Scientist: The target is a BFD-like [2Fe-2S]-binding domain-containing protein from Erysipelotrichales.

Target sequence: MKLEKIQKPDYLKVRHAMIAGARTIEDVKVMTDLDTVEYENDIKAILASICGCKGTSLQQVVTLANEGKTVEEIKEITGTATACGRCIHLLEAVVAAKK

Starting nanobody, numbered sequentially: EVQLQASGGGLVQAGGSLRLSCAASGRTSRIVVVAWFRQAPGKEREFVTAIMLKTGYTSYTDSVKGRFTISRDNAKNTVYLEMNSLKPEDTAVYYCATAKYIGADGFIVPEHYQYWGQGTQVTVSS

Predicted complex (target, then binder):
């Protein structure tokens, strides 16, 4: 995915919020100190994805998790967490919660 | 203004159990995360566990996984730490802390937390 304004520390706030269950821009507004108006487009792009390196969508992973796929199976199917490894914790959280 | 009261510490034998409580009062509606930190003599304060109050998501440092369980009772504005299979290296003053936001380093940096309870001593004899 391509991000326009957001810098790494603020990107990480969104990812940690997602690991902790955030899925909407309203969740990010409540759970972080980010200016969700200023960074709206970047936050929406991050929320829709699980991995910036592979471009895997959150919805792809949720669908596979609900079909009973394991973390390892989803990594093989989508390539998520294979290139950079940074998204493994979010992948695990989504598979455990199935959302 | 948030006030935190940590309690439940004590002296136990190795292999024993304790339950710590962190009761919050004041303006608690803005609390997003509650964490437990601990500090052994001569060491820096270290992260133990955290819970996200909105979602119930929990995180644990590796050395306590499977032995410690964090939970919440929102009606009482209280967070609990159940500590099982205690070891001498768990000996420390345990602190609860709260924050209004998740930081770039997640939950683990003490400087991120705005409100701190007084500590409660946990001593595990060998």

Colleague: Every structure and binding outcome here is a computed prediction, not a measurement.

Scientist: Is predicted binding better after I102T+D105I, or not?

Colleague: Not. It's far worse. In CDR3, I102 lies against target H16, A17 and M31 and pairs backbones with M31, while D105 only grazes H16. The variant has no reliable pose, so neither replacement can be singled out.

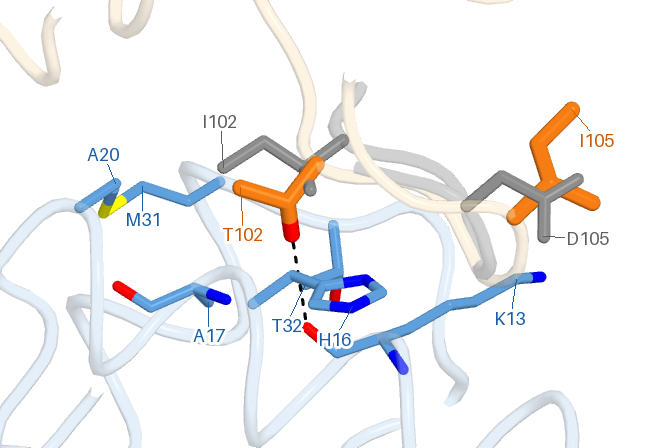
I102T+D105I near target H16, A17 and M31, with old side chains gray, new ones orange and target residues blue. Throughout, dashed lines are the polar contacts of just the one model drawn; a bond that most other predictions lack is treated as absent in the text.

Scientist: Is modelled binding worse or better with Y101M+D105H?

Colleague: Much worse. The template's Y101 rests on target T32 and D33. The variant gives up that ring and the charge at 105, and cannot be placed with confidence.

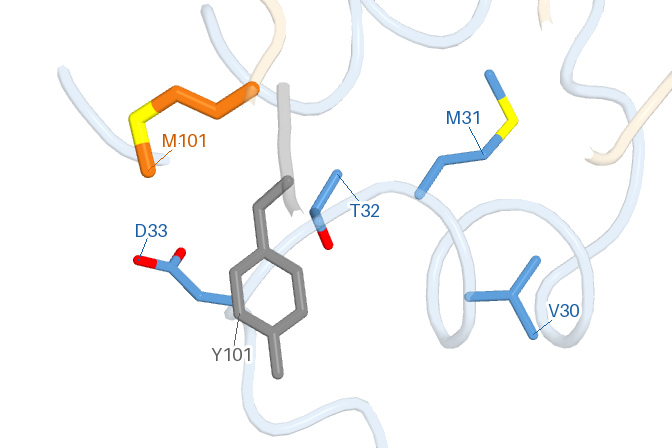
Y101M beside target M31, T32 and D33.

Scientist: Tell me whether A104Y+G106L raises, lowers or preserves predicted binding.

Colleague: Lowers it sharply. Binder A104 touches target P9 and hydrogen-bonds through its backbone to H16, which G106 skims. No dependable pose emerges; the added bulk may crowd this stretch of CDR3.

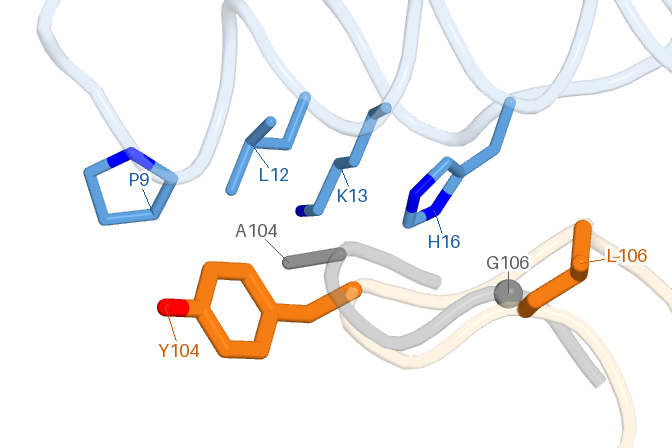
A104Y+G106L near target P9, K13 and H16.

Scientist: Does G106L+F107P improve predicted binding?

Colleague: No, it's worse. L106 and the binder's G103 backbone engage target H16, and binder Y57 reaches target A93, but P107 loses phenylalanine's faint touch on target A20. Those gains don't explain a decline; replacing flexible glycine and adding rigid proline may strain the loop.

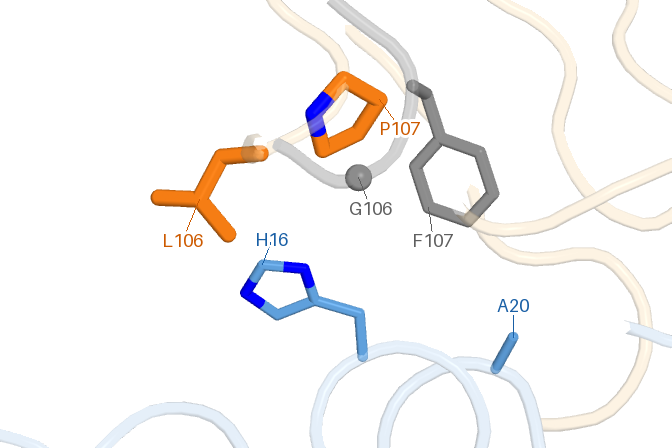
G106L+F107P near target H16 and A20.

Scientist: Worse or better with Y57R+Y101L+A104V+D105N?

Colleague: Far worse, by prediction. It removes the CDR2 ring lying on target I19 and A20 while altering the CDR3 contacts with target P9, H16, T32 and D33. With no trustworthy pose, the cause stays open.

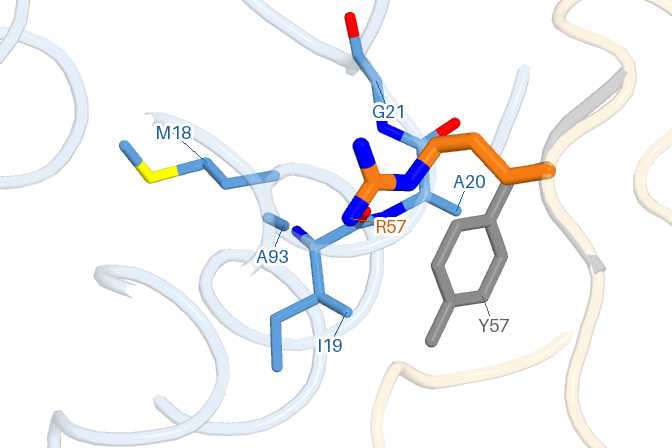
Y57R laid onto the template's pose, near target I19, A20 and A93.

Scientist: Does Y57N+F107Y raise, lower or preserve modelled binding?

Colleague: Roughly preserves it. Position 57 shifts from target I19 and A20 to A20 and G21, and Y107 only brushes the target. Binder T55 gains target M31 as I102 loses target A17. The ring at 57 seems dispensable in this template.

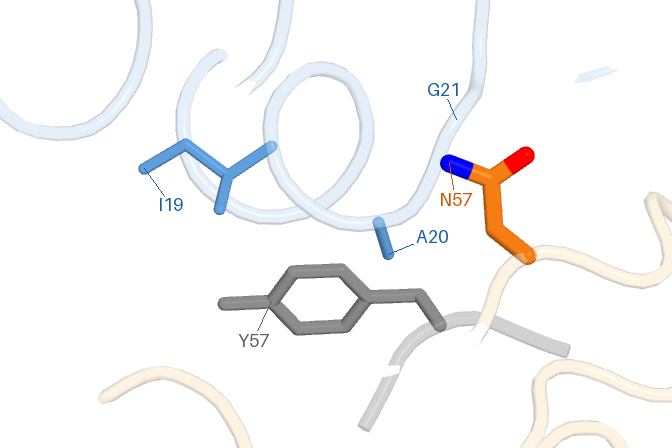
Y57N beside target I19, A20 and G21.

Scientist: Is predicted binding better after I102N+G103E?

Colleague: No, far worse, with no credible pose. Polar asparagine replaces isoleucine against target H16, A17 and M31, and glutamate adds bulk and charge where glycine skims target K13 and H16. Either could be responsible.

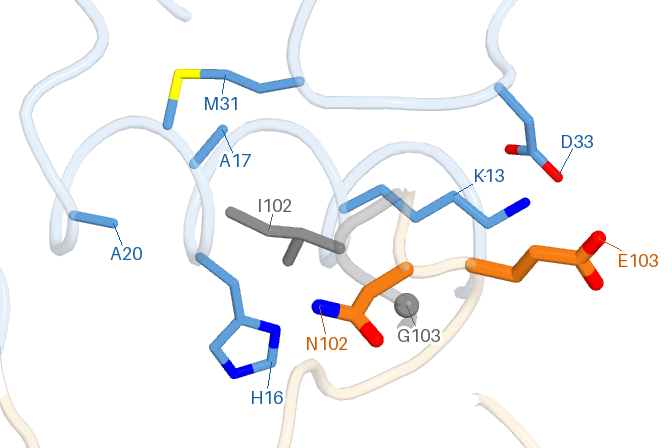
I102N+G103E laid onto the template's pose, near target K13, H16 and M31.

Scientist: Is the prediction worse or better with V32I+Y57F?

Colleague: Neither; about unchanged. In CDR1, I32 meets target M31 just as valine does. F57 keeps target I19 but leaves A20. Both swaps are conservative, and the template stays.

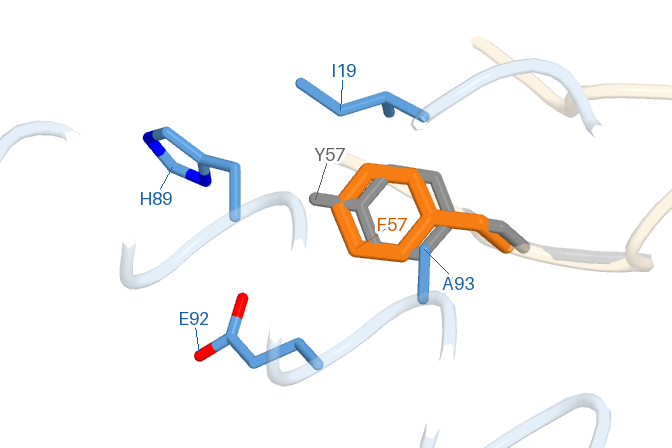
Y57F near target I19, H89, E92 and A93, with the old binder laid onto the new pose.

Scientist: What does V32M+T55W+I102M+G106L do to predicted binding?

Colleague: Lowers it greatly. Binder T55 sits against target A20 and G21, hydrogen-bonding to the A20 backbone, which tryptophan may be too large to allow. The binder's contacts with target M31 are also altered, and the pose is too uncertain to separate these effects.

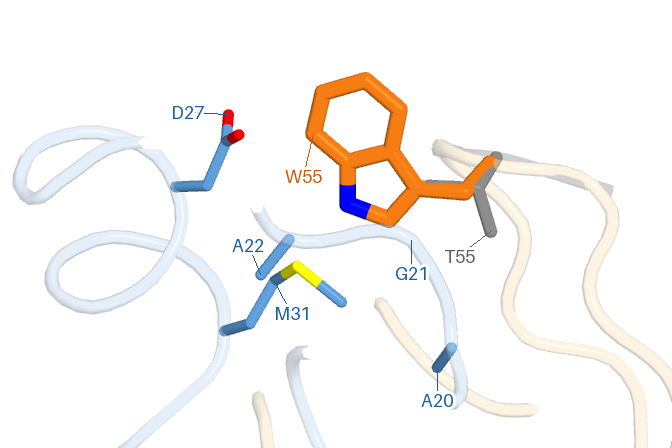
T55W laid onto the template's pose, near target A20, G21 and M31.

Scientist: Is modelled binding better after V32I+Y101R, or not?

Colleague: Better, yes, and this becomes the template. I32 stays on target M31. Where tyrosine touches target T32 and D33, R101 lies along M31 and T32 and hydrogen-bonds to the T32 backbone, a good use of a long side chain with a donor tip. CDR2 resettles too: M52 gains target I19, K54 gains G21, and T55 moves its bond to the I19 backbone. Binder I102 loses its packing on target M31, and Y57 leaves A20. Arginine is the likelier contributor, since V32I also appears in a neutral variant, but it isn't isolated.

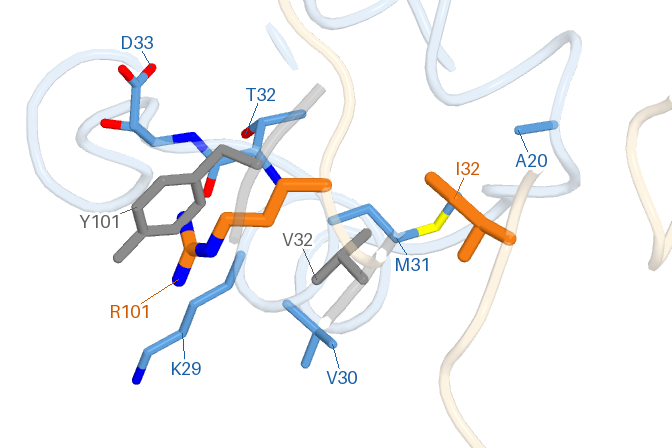
V32I+Y101R beside target M31, T32 and D33.

Scientist: Worse or better with Y57F+R101A?

Colleague: Worse, in the prediction. The template's Y57 now spans target I19, H89, E92 and A93, hydrogen-bonding to H89; F57, lacking the hydroxyl, touches only I19 and A20. A101 keeps target T32 but loses the hydrogen bond and M31. Binder T55 loses its bond too, and a new salt bridge from K54 to target D27 apparently doesn't compensate.

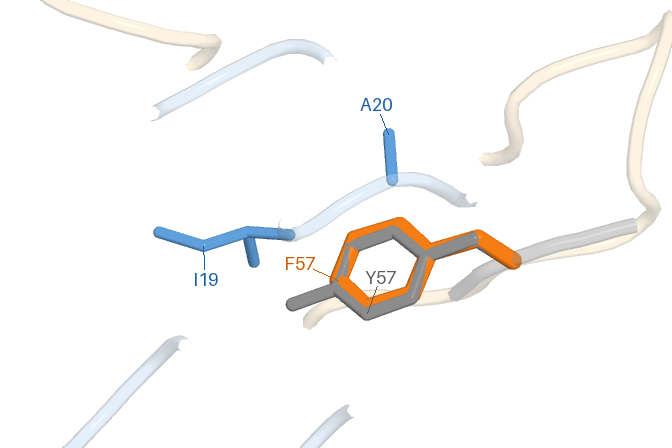
Y57F near target I19 and A20, with the old binder laid onto the new pose.

Scientist: Does M52W+K54M+T55M+Y57R raise, lower or preserve predicted binding?

Colleague: Lowers it drastically, leaving no reliable pose. It rewrites the CDR2 face that covers target I19 to G21, removing the hydrogen-bonding hydroxyls of T55 and Y57 together.

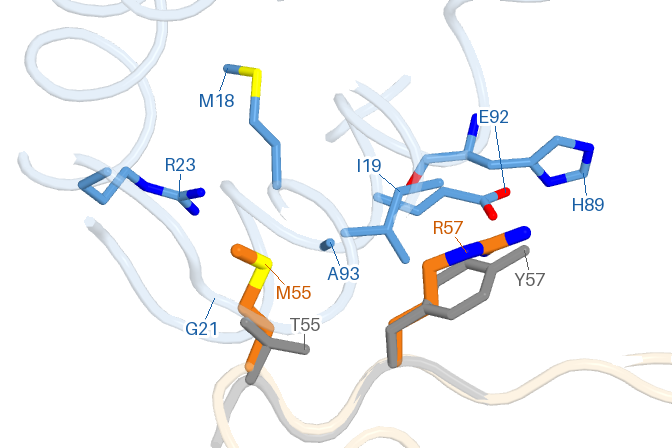
Y57R and T55M laid onto the template's pose, near target I19, G21 and H89.

Scientist: Is predicted binding better after Y57W+I102V?

Colleague: Better, yes; both enter the template. W57 covers the same target residues as tyrosine, but hydrogen-bonds to the H89 backbone and E92. A broad ring with a donor plausibly suits this partly nonpolar patch. V102 keeps target H16, A17 and the backbone pairing with M31. Binder F107 settles on target H16 and I19, and R30 on target V30, though A104 loses its bond to H16. The credit can't be divided.

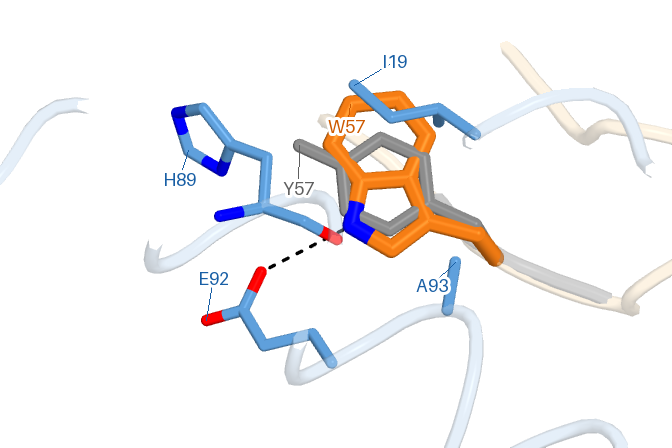
Y57W against target I19, H89, E92 and A93.

Scientist: Is modelled binding worse or better with R30V+I32Y+T55V+W57F?

Colleague: Far worse. V55 and F57 keep the packing but lose their hydrogen bonds to target I19, H89 and E92, suggesting that shape alone isn't enough. In CDR1, position 30 lets go of target V30, while Y32 adds target A20, and those changes may matter too.

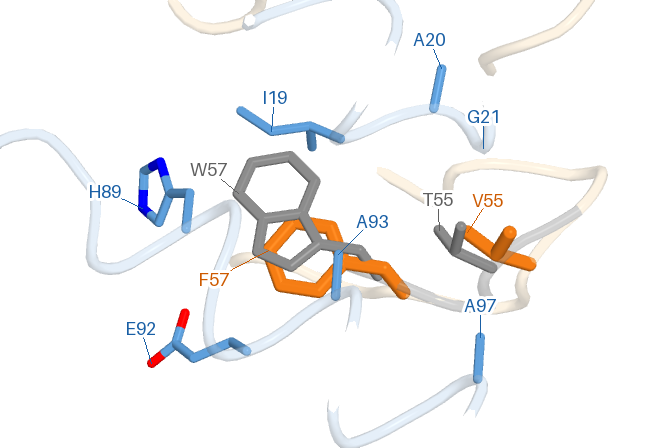
W57F and T55V near target I19, H89, E92 and A97.

Scientist: How does V33A+W57Y+V102I+F107Y affect predicted binding?

Colleague: Lowers it. Y57 still bonds to target H89 but not E92, I102 loses target A17, and Y107 leaves target H16 and I19. Binder position 33 makes no lasting contact either way. The decline fits with undoing Y57W+I102V, although F107Y may contribute.

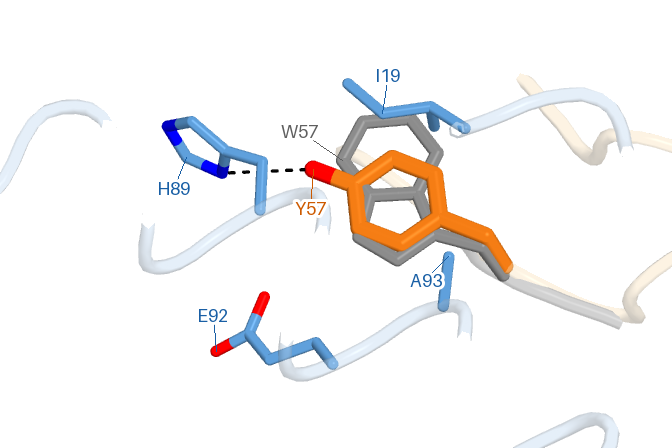
W57Y beside target I19, H89, E92 and A93.

Scientist: Does K54L+K100E+V102I+G103S improve the prediction?

Colleague: No, it's much worse. L54 leaves target G21, and E100 reverses a charge at the interface's rim. I102 adds target A20 and S103 keeps the backbone bond to target H16, but binder R30, R101 and F107 all shed contacts. These scattered losses don't identify one cause.

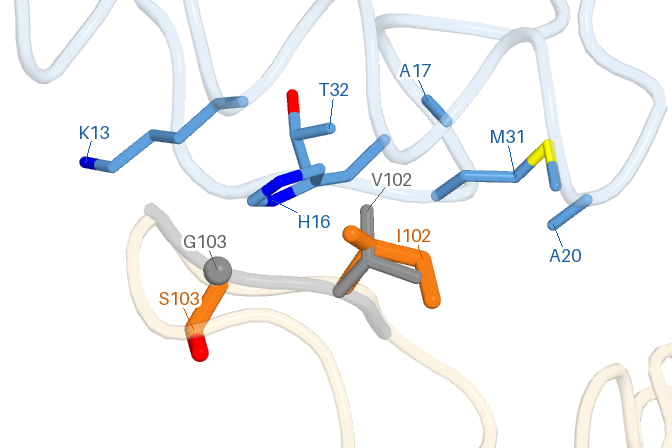
V102I+G103S near target H16, A17, A20 and M31.

Scientist: Worse or better with V33A+A99K+K100N+H112D?

Colleague: Better, as modelled, and this is the new template. The contacts don't explain it. None of the new residues steadily touches the target, while binder R30 loses target V30 and R101 loses T32. An effect on loop shape is possible, but that is conjecture.

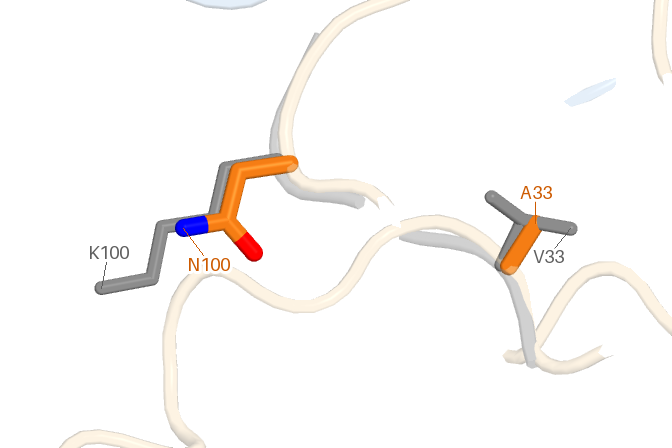
K100N and V33A, with no target residue close enough to be drawn.

Scientist: Does K54R+V102T+G103N+D105E raise, lower or preserve predicted binding?

Colleague: Preserves it, more or less, so the template stays. T102, shaped like valine, keeps its contacts and adds a hydrogen bond to the target's K13 backbone. N103 retains the backbone bond to target H16, which E105 only grazes, like aspartate. R54 loosens from target G21. So this template tolerates some polarity at 102.

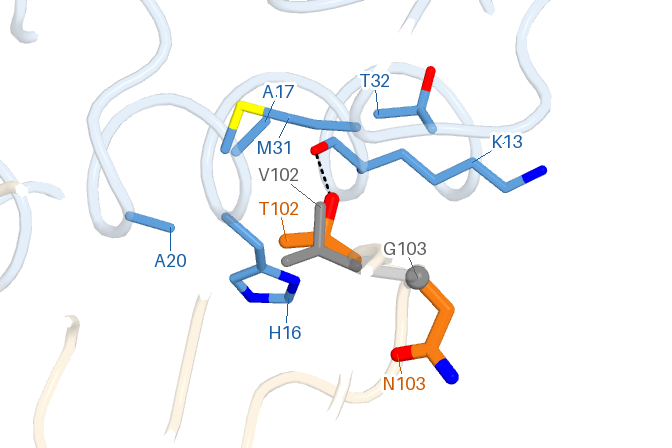
V102T+G103N near target K13, H16, A17 and M31.

Scientist: Is modelled binding better after T55N+A104I+D105N+G106S, or not?

Colleague: Not. It's far worse. N55 keeps the bond to target I19 but trades A97 for G21. I104 reaches target K13 as well as P9, and the backbone bond to target H16 passes from binder position 106 to 105. W57, though unchanged, loses its bonds to target H89 and E92, perhaps because the binder shifts.

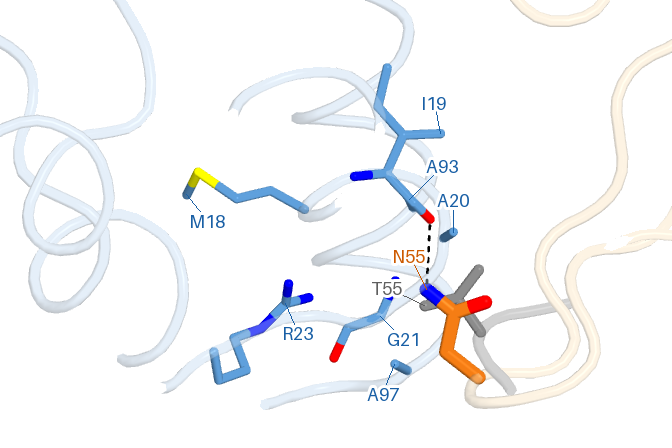
T55N near target I19, G21 and A97.

Scientist: Which design is best overall?

Colleague: The one carrying V32I+V33A+Y57W+A99K+K100N+R101R's predecessor swap, Y101R, along with I102V+H112D. It has a confident modelled interface and is predicted to bind far better than the start.

Final sequence: EVQLQASGGGLVQAGGSLRLSCAASGRTSRIIAVAWFRQAPGKEREFVTAIMLKTGWTSYTDSVKGRFTISRDNAKNTVYLEMNSLKPEDTAVYYCATKNRVGADGFIVPEDYQYWGQGTQVTVSS

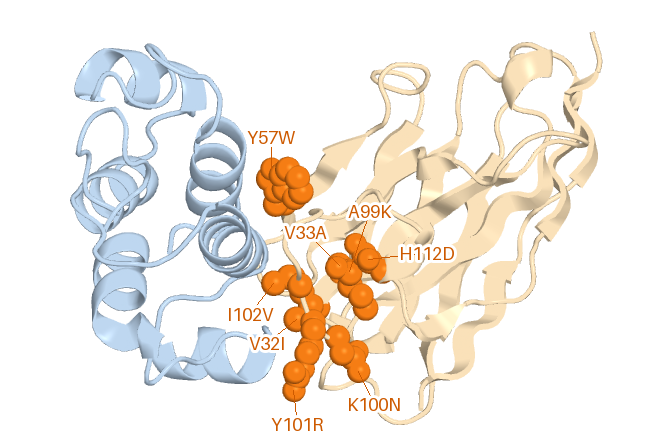
The final complex, target pale blue and binder pale orange, with side chains that differ from the start as orange spheres.

Scientist: What does this target want from a binder?

Colleague: The predictions favor nonpolar packing on the helix holding target H16 to A20, secured by hydrogen bonds. In CDR2, that means M52 on target I19 and A20, a small donor like T55 at the I19 backbone, and a large aromatic donor, W57, across target I19, H89, E92 and A93.

Around target M31, they favor aliphatic I32, long R101 and a compact branched residue at 102, whose backbone pairs with it. The binder's G103 and G106 backbones hold target H16, A104 meets target P9, and F107 covers target H16 and I19.

They disfavor enlarging 104 or 106, replacing T55, putting arginine at 57, and removing that position's donor once it reaches target H89. Each warning comes from combined replacements, so none is established alone.